# Mutating a minibinder against an eL8/eL30/eS12/Gadd45 domain protein

The starting design is a 79-residue minibinder that lays two helices against its target, a ribosomal protein eL8/eL30/eS12/Gadd45 domain-containing protein from Eubacteriales. All structures and binding outcomes here are computed, not measured.

Target sequence: MKDKVFNYLGLAARGRLIVNGYNTCIFMAGKGKIKLIIMAEDLSENSAKKMIKLAKSRNIPYRVYGDKESLSHITGRTDSGIFGITDENITKVILEEIDHKKS

Starting binder: PPPGGGSSRGDRRLERRLRRIIRRLRKPMNRVLRRLSRARRSGDERLADALFRRLVRIVAPMSRIQQRIDRVQRRIAQS

Modelled complex:
Amino acid sequence: MKDKVFNYLGLAARGRLIVNGYNTCIFMAGKGKIKLIIMAEDLSENSAKKMIKLAKSRNIPYRVYGDKESLSHITGRTDSGIFGITDENITKVILEEIDHKKS
Amino acid sequence: PPPGGGSSRGDRRLERRLRRIIRRLRKPMNRVLRRLSRARRSGDERLADALFRRLVRIVAPMSRIQQRIDRVQRRIAQS
Repeated sequence: MKDKVFNYLGLAARGRLIVNGYNTCIFMAGKGKIKLIIMAEDLSENSAKKMIKLAKSRNIPYRVYGDKESLSHITGRTDSGIFGITDENITKVILEEIDHKKS
Repeated sequence: PPPGGGSSRGDRRLERRLRRIIRRLRKPMNRVLRRLSRARRSGDERLADALFRRLVRIVAPMSRIQQRIDRVQRRIAQS
């Protein structure tokens, strides 16, 4: 089975183009380094609301995709269901792939 | 023989070399990422697939090199 969104996320993790966790994403967003926020489907309502507020205040696109288990597996990270993509070009690819699946 | 067992100075030199390799991989990675983004926007799926495979070949050694850096750093901390 091939999930292109997960393939791109795994590539971003190996390429050091992804950070994870609420506090790290807040810090990096303050520096203008976050280009896309990915939230797990099973993220708590409180955490999701906080990240959406941050994303909106800084005009950072955000998407809900995958669950904590799947995202942790593909990225090798286990501390949250929150990920920040730090590269503009892979952000465009991920967004187009997610949005294509919605249509 | 176990790598890097004898000298903190040698381990620091190895760490610097490994970090330089990662830095040198960033430029080709960024170039391929830009091309991938353009290929997908233009609908050229064959090129996009080829560029994705090229990206995998670039990022795989970055991950392996980072694991080596982590080992060297632990040795330095233990010295």

On binder helix 1, Met29 rests on target Gly15 and Leu17, while Leu33, Arg34 and Leu36 meet target Ile90, Asn89 and Val93, respectively. Binder Arg40 forms a salt bridge with target Glu97. On helix 2, Phe52, Leu55 and Val59 gather around target Leu11, and Gln66 reaches Arg16 in a target loop.

Each step mutates the baseline, meaning the best binder so far, and is compared with it.

## p.Leu33Thr

Does p.Leu33Thr improve predicted recognition of the target?

Result: No, it worsens greatly. Binder Leu33 sits against target Ile90, whereas the threonine variant cannot be placed reliably. A shorter, more polar side chain probably covers this hydrophobic spot poorly. The starting design remains the baseline.

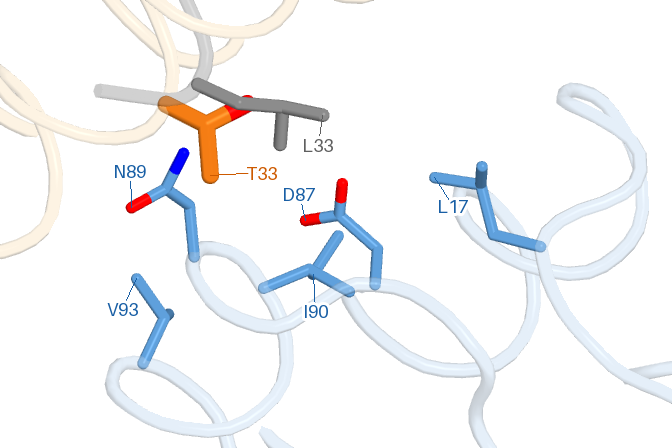
Close-up of p.Leu33Thr, with the old side chain gray, the new one orange, and target residues including Asn89, Ile90 and Val93 blue. Each close-up shows one of several predicted models, with close polar atoms joined by dashes; the discussion ignores those that don't recur across predictions.

## p.Gln66Tyr

Would p.Gln66Tyr be a gain or a loss for modelled binding?

Result: A gain. Binder Gln66 touches and hydrogen-bonds to target Arg16; tyrosine gives up the bond but lies against both Gly15 and Arg16. Its broad ring may suit the exposed backbone around glycine. Among other shifts, target Asn89 exchanges contact with binder Arg34 for contacts with Leu33 and Asn30, including a hydrogen bond to Asn30. This variant becomes the baseline.

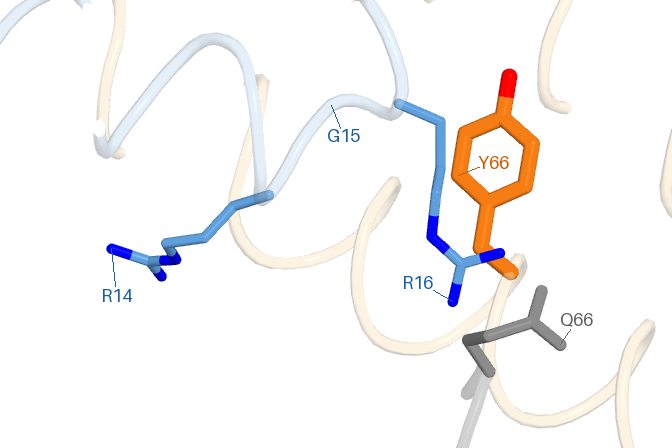
The p.Gln66Tyr site with target Arg14, Gly15 and Arg16.

## p.Met29Gln/p.Arg34Lys

What is the predicted binding consequence of p.Met29Gln/p.Arg34Lys?

Result: Reduced binding. Glutamine only grazes target Leu17, on which binder Met29 rests, while position 34 stays marginal to target Asn89. Added polarity beside a leucine may be the cost, but neither mutation is isolated. The baseline stands.

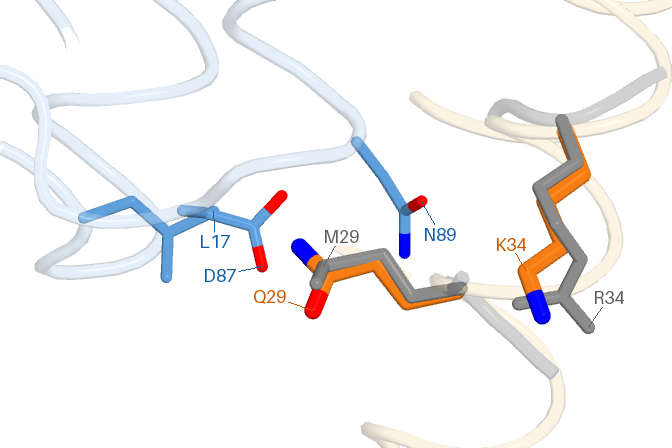
The p.Met29Gln/p.Arg34Lys sites with target Leu17, Asp87 and Asn89.

## p.Met29Tyr

Is p.Met29Tyr expected to improve recognition?

Result: No, predicted recognition worsens. Tyrosine keeps methionine's contact with target Leu17, but neighbouring binder Asn30 loses its packing against target Asn89. The rigid ring may be awkward to accommodate, and Met29 stays.

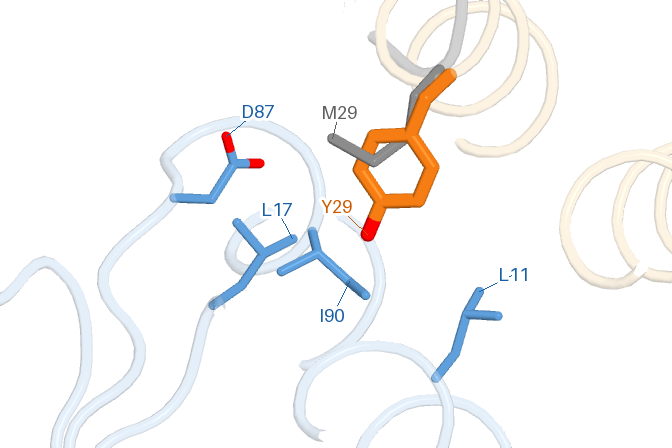
The p.Met29Tyr site with target Leu11, Leu17, Asp87 and Ile90.

## p.Leu36Met/p.Leu55Ile

Would p.Leu36Met/p.Leu55Ile help or hurt computed binding?

Result: It hurts, so both leucines stay. Binder position 36 still meets target Tyr8 and Val93, and position 55 still meets target Leu11. The contacts do not explain the loss, though side-chain shape may matter.

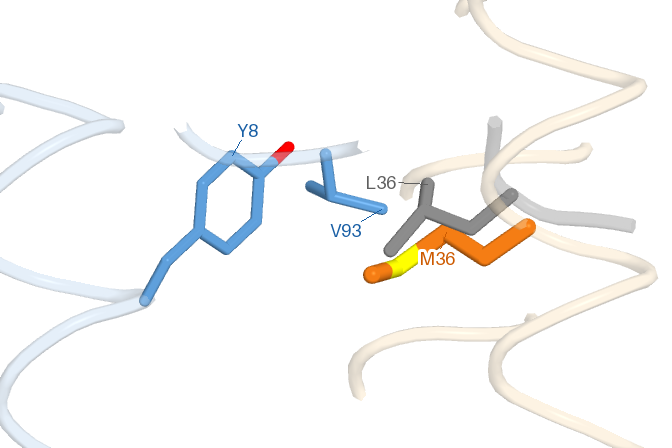
The p.Leu36Met site with target Tyr8 and Val93.

## p.Arg26Tyr/p.Met62Leu

How does p.Arg26Tyr/p.Met62Leu affect predicted binding?

Result: Binding is reduced. Binder Arg26 skims the target loop, whereas tyrosine contacts its Leu17 and hydrogen-bonds to its Gly15 backbone. At binder position 62, leucine loses methionine's faint touch on Gly15. The contacts give no clear cause, but a new hydrogen bond evidently guarantees nothing. Neither mutation is kept.

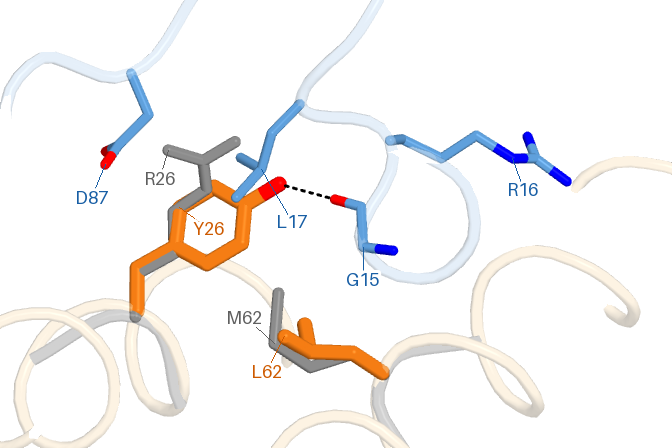
The p.Arg26Tyr/p.Met62Leu sites with target Gly15, Arg16, Leu17 and Asp87.

## p.Met29Tyr/p.Phe52Tyr

Does p.Met29Tyr/p.Phe52Tyr confer better modelled recognition?

Result: No, it worsens, and the baseline holds. Binder Tyr29 retains target Leu17, and Tyr52 adds target Leu11 to phenylalanine's contacts with Asn7 and Tyr8. However, binder Asn30 loses both its hydrogen bond and its packing with target Asn89. Since p.Met29Tyr is unfavorable alone, Tyr52 need not be responsible.

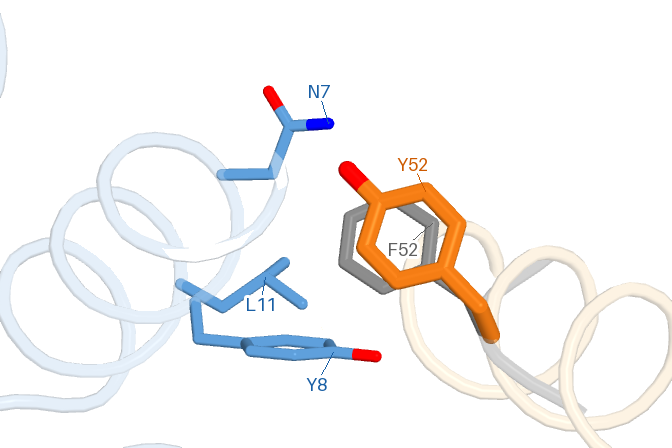
The p.Phe52Tyr site with target Asn7, Tyr8 and Leu11.

## p.Asn30Asp/p.Leu55Arg

Is p.Asn30Asp/p.Leu55Arg a predicted gain or loss for binding?

Result: A large loss, and the pair is discarded. In the baseline, binder Asn30 hydrogen-bonds to target Asn89 and Leu55 covers target Leu11; the variant has no dependable bound arrangement. Burying charge is costly, and aspartate lacks asparagine's side-chain hydrogen-bond donor, so either mutation could contribute.

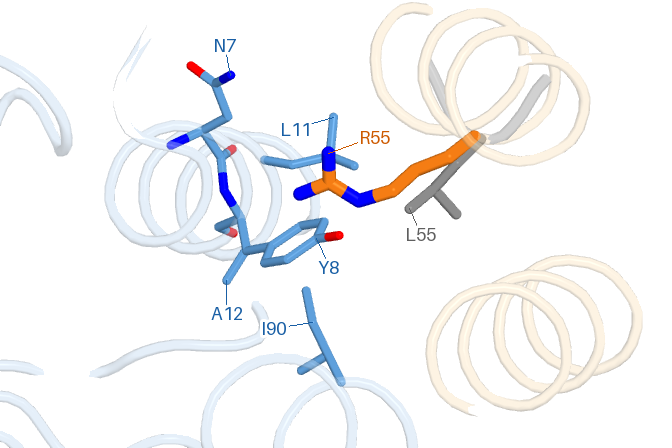
The p.Leu55Arg site, overlaid on the baseline pose, with target Tyr8, Leu11, Ala12 and Ile90.

## p.Glu45Tyr/p.Asp70Arg

What does p.Glu45Tyr/p.Asp70Arg do to computed binding?

Result: It reduces it. Binder Glu45 and Asp70 form salt bridges with target Lys4 and Arg16, respectively, and neither replacement holds a lasting contact. Losing these charge pairs probably outweighs a new bridge from binder Arg40 to target Glu96. Both acids stay.

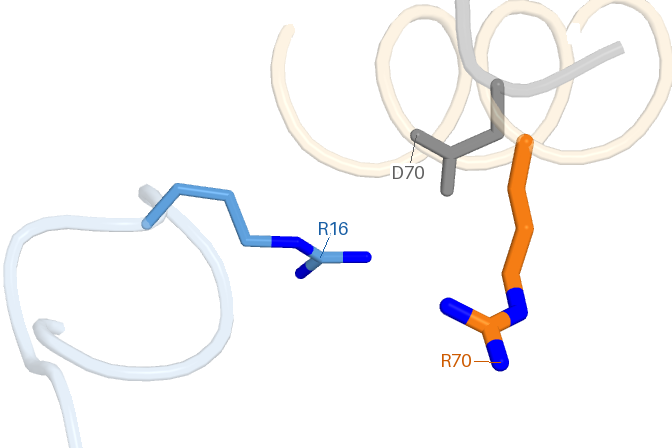
The p.Asp70Arg site with target Arg16.

## p.Val59Ser

Does p.Val59Ser improve predicted recognition?

Result: No; it is essentially unaffected. Binder Val59 touches target Leu11 and Arg14; serine loses Leu11 but adds a hydrogen bond to Arg14. Binder Arg26 also engages target Gly15 and Leu17. These changes appear to balance, and Val59 stays.

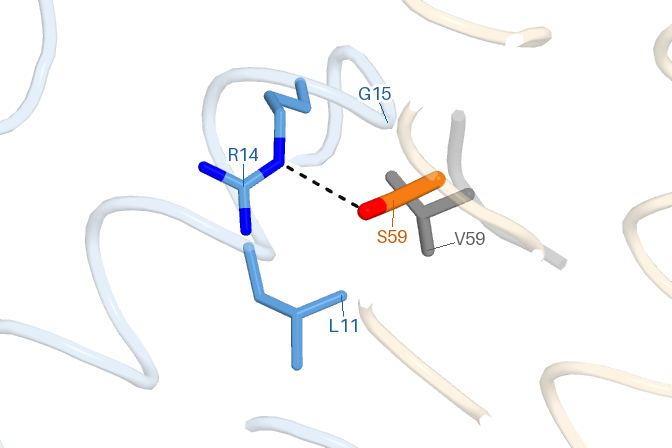
The p.Val59Ser site with target Leu11, Arg14 and Gly15.

## p.Met29Leu

Would p.Met29Leu be a gain or a loss for modelled binding?

Result: Neither one, so the baseline stands. Leucine only brushes target Leu17, suggesting that methionine's closer contact is dispensable. Glutamine's weak contact with Leu17 is therefore unlikely to explain that earlier loss by itself.

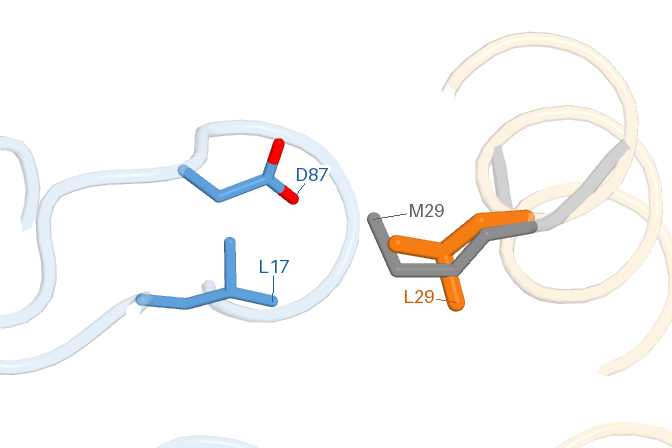
The p.Met29Leu site with target Leu17 and Asp87.

## p.Arg26Lys/p.Met29Leu

What is the expected binding consequence of p.Arg26Lys/p.Met29Leu?

Result: Practically unaltered binding. Lysine preserves the charge of binder Arg26 and remains peripheral, while Leu29 again sits loosely by target Leu17. Binder Asn30 loses packing against target Asn89 but keeps its hydrogen bond. The pair is not carried forward.

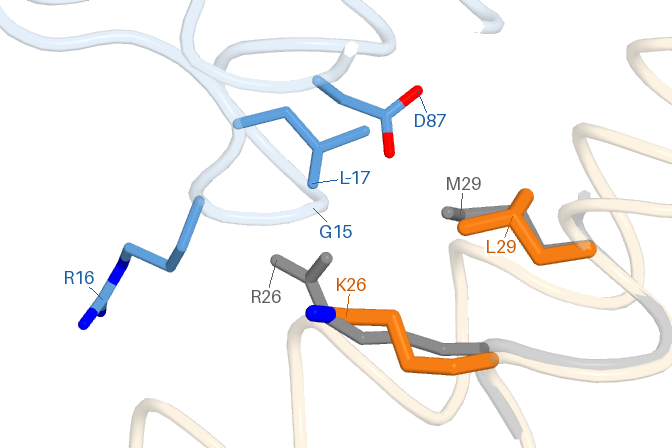
The p.Arg26Lys/p.Met29Leu sites with target Gly15, Arg16, Leu17 and Asp87.

## p.Met29Ile/p.Arg40Glu

Does p.Met29Ile/p.Arg40Glu confer better computed recognition?

Result: No, it worsens. Binder Arg40 pairs with target Glu97 but lies near positive Lys4. Glutamate instead pairs with Lys4 and hydrogen-bonds to target Tyr8, yet faces negative Glu96 and Glu97, apparently trading one repulsion for another. Binder position 29 also loses target Leu17, and Tyr66 loses target Gly15. The two mutations' effects cannot be separated, and neither is kept.

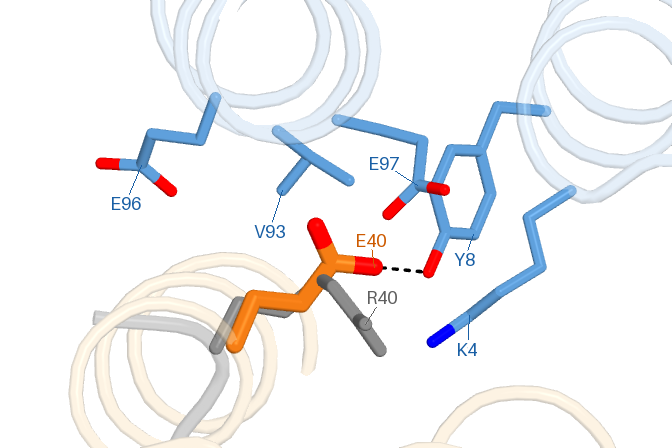
The p.Arg40Glu site with target Lys4, Tyr8, Glu96 and Glu97.

## p.Ser37Leu/p.Leu51Ala

Would p.Ser37Leu/p.Leu51Ala help or hurt predicted binding?

Result: It helps. Binder Ser37 hydrogen-bonds to target Glu96, whereas leucine nestles against Lys92, Val93 and Glu96 on that target helix. Even charged residues offer nonpolar surface along their carbon chains. Binder position 51 has no persistent target contact before or after, so Leu37 is the likelier contributor, though it is not tested alone. Both mutations enter the baseline.

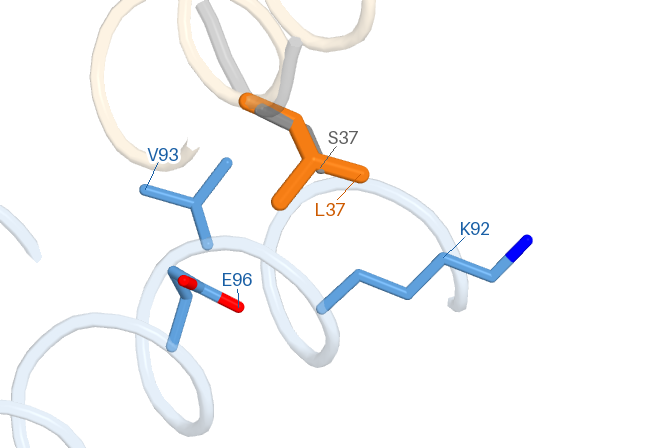
The p.Ser37Leu site with target Lys92, Val93 and Glu96.

## p.Arg41Lys/p.Phe52Tyr

How does p.Arg41Lys/p.Phe52Tyr affect modelled binding?

Result: It stays about the same. Lysine preserves binder Arg41's salt bridge to target Glu96, and either ring at position 52 covers target Asn7, Tyr8 and Leu11. Conserving charge and aromatic character seems sufficient. A new bridge from binder Arg26 to target Asp87 brings no evident net benefit, and the baseline holds.

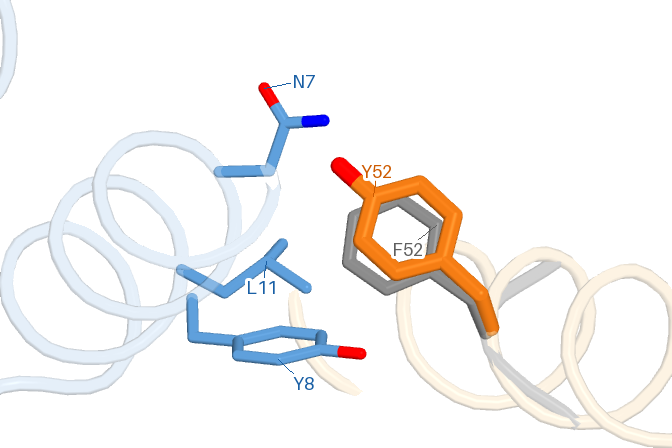
The p.Phe52Tyr site with target Asn7, Tyr8 and Leu11.

## p.Arg40Leu/p.Ile58Val

Is p.Arg40Leu/p.Ile58Val a gain or a loss for computed binding?

Result: Neither one. Replacing binder Arg40 removes both the bridge to target Glu97 and the like charge beside target Lys4, while leucine meets target Tyr8. These effects may cancel. Binder position 58 makes no stable target contact either way. The baseline is unchanged.

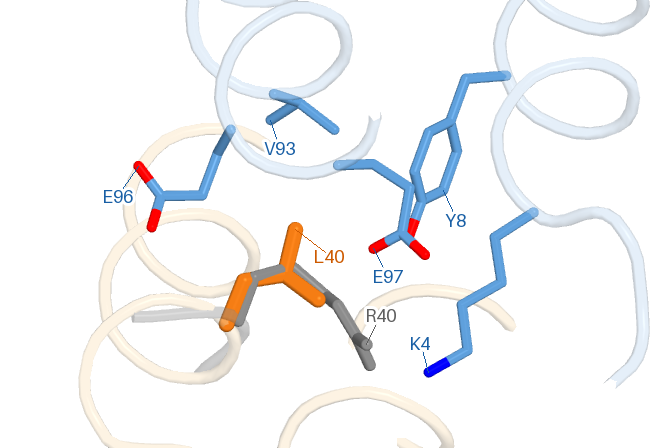
The p.Arg40Leu site with target Lys4, Tyr8, Val93 and Glu97.

## p.Gln73Glu

Is p.Gln73Glu predicted to improve recognition?

Result: No; recognition is much the same. Neither side chain at this position on binder helix 2 consistently reaches the target, which probably explains why the added charge matters little. Gln73 stays.

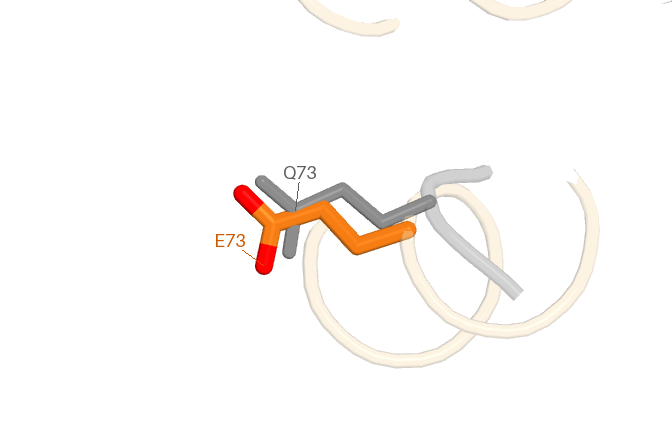
The p.Gln73Glu site, with no target residue near enough to draw.

## p.Asn30His/p.Met62Asn

What is the predicted binding consequence of p.Asn30His/p.Met62Asn?

Result: Greatly reduced binding, and the pair is dropped. In the baseline, binder Asn30 hydrogen-bonds to target Asn89 while Met62 merely skims target Gly15; the variant yields no trustworthy placement. Bulkier histidine may disrupt the Asn89 contact, but a cost from Asn62 cannot be excluded.

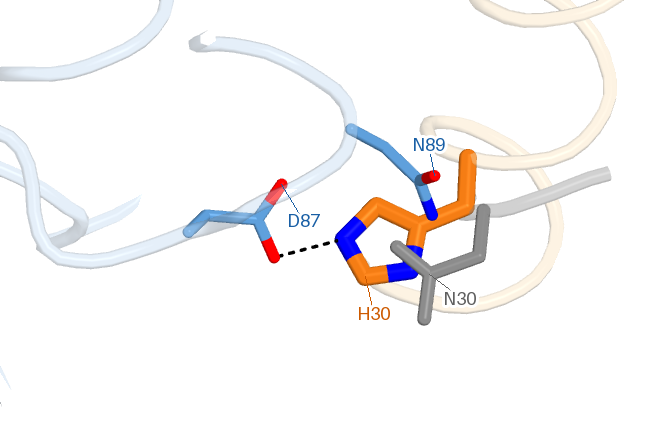
The p.Asn30His site with target Asp87 and Asn89.

## The final design and what the target favors

The best design carries p.Ser37Leu/p.Leu51Ala/p.Gln66Tyr and is predicted to bind far better than the start.

Final binder: PPPGGGSSRGDRRLERRLRRIIRRLRKPMNRVLRRLLRARRSGDERLADAAFRRLVRIVAPMSRIYQRIDRVQRRIAQS

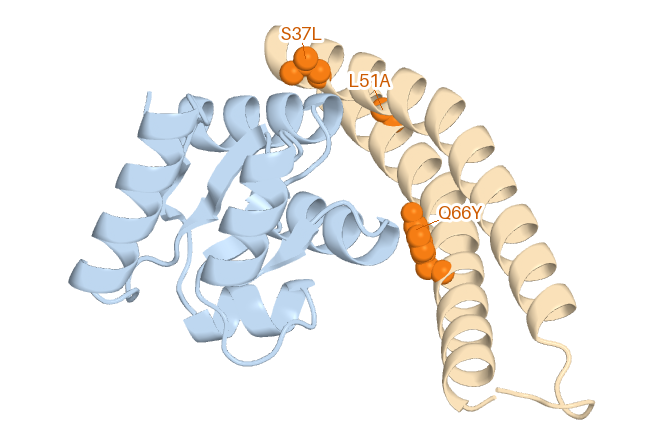
The whole final complex, with the target pale blue, the binder pale orange, and the side chains changed by p.Ser37Leu/p.Leu51Ala/p.Gln66Tyr as orange spheres.

The predictions favor a hydrophobic centre: binder Leu33 on target Ile90, Leu36 and Leu37 around target Val93, and Leu55 and an aromatic residue at 52 on target Leu11. Along the target's Gly15–Leu17 loop, they favor tyrosine at binder position 66 and methionine or leucine at 29.

Around this centre, they favor matched polar partners: binder Asn30 for target Asn89, acids at 45 and 70 for target Lys4 and Arg16, and a positive residue at 41 for target Glu96. These preferences are inferred from paired mutations. The binder tolerates Leu40, Val58, Ser59 and Glu73 without predicted gain.

The predictions argue against threonine at binder position 33 and tyrosine at 29. More tentatively, since these changes come in pairs, they disfavor replacing Asn30, putting charge at 55, reshaping Leu36 and Leu55 together, removing the acids at 45 and 70, and placing glutamate at 40 beside the target's own glutamates.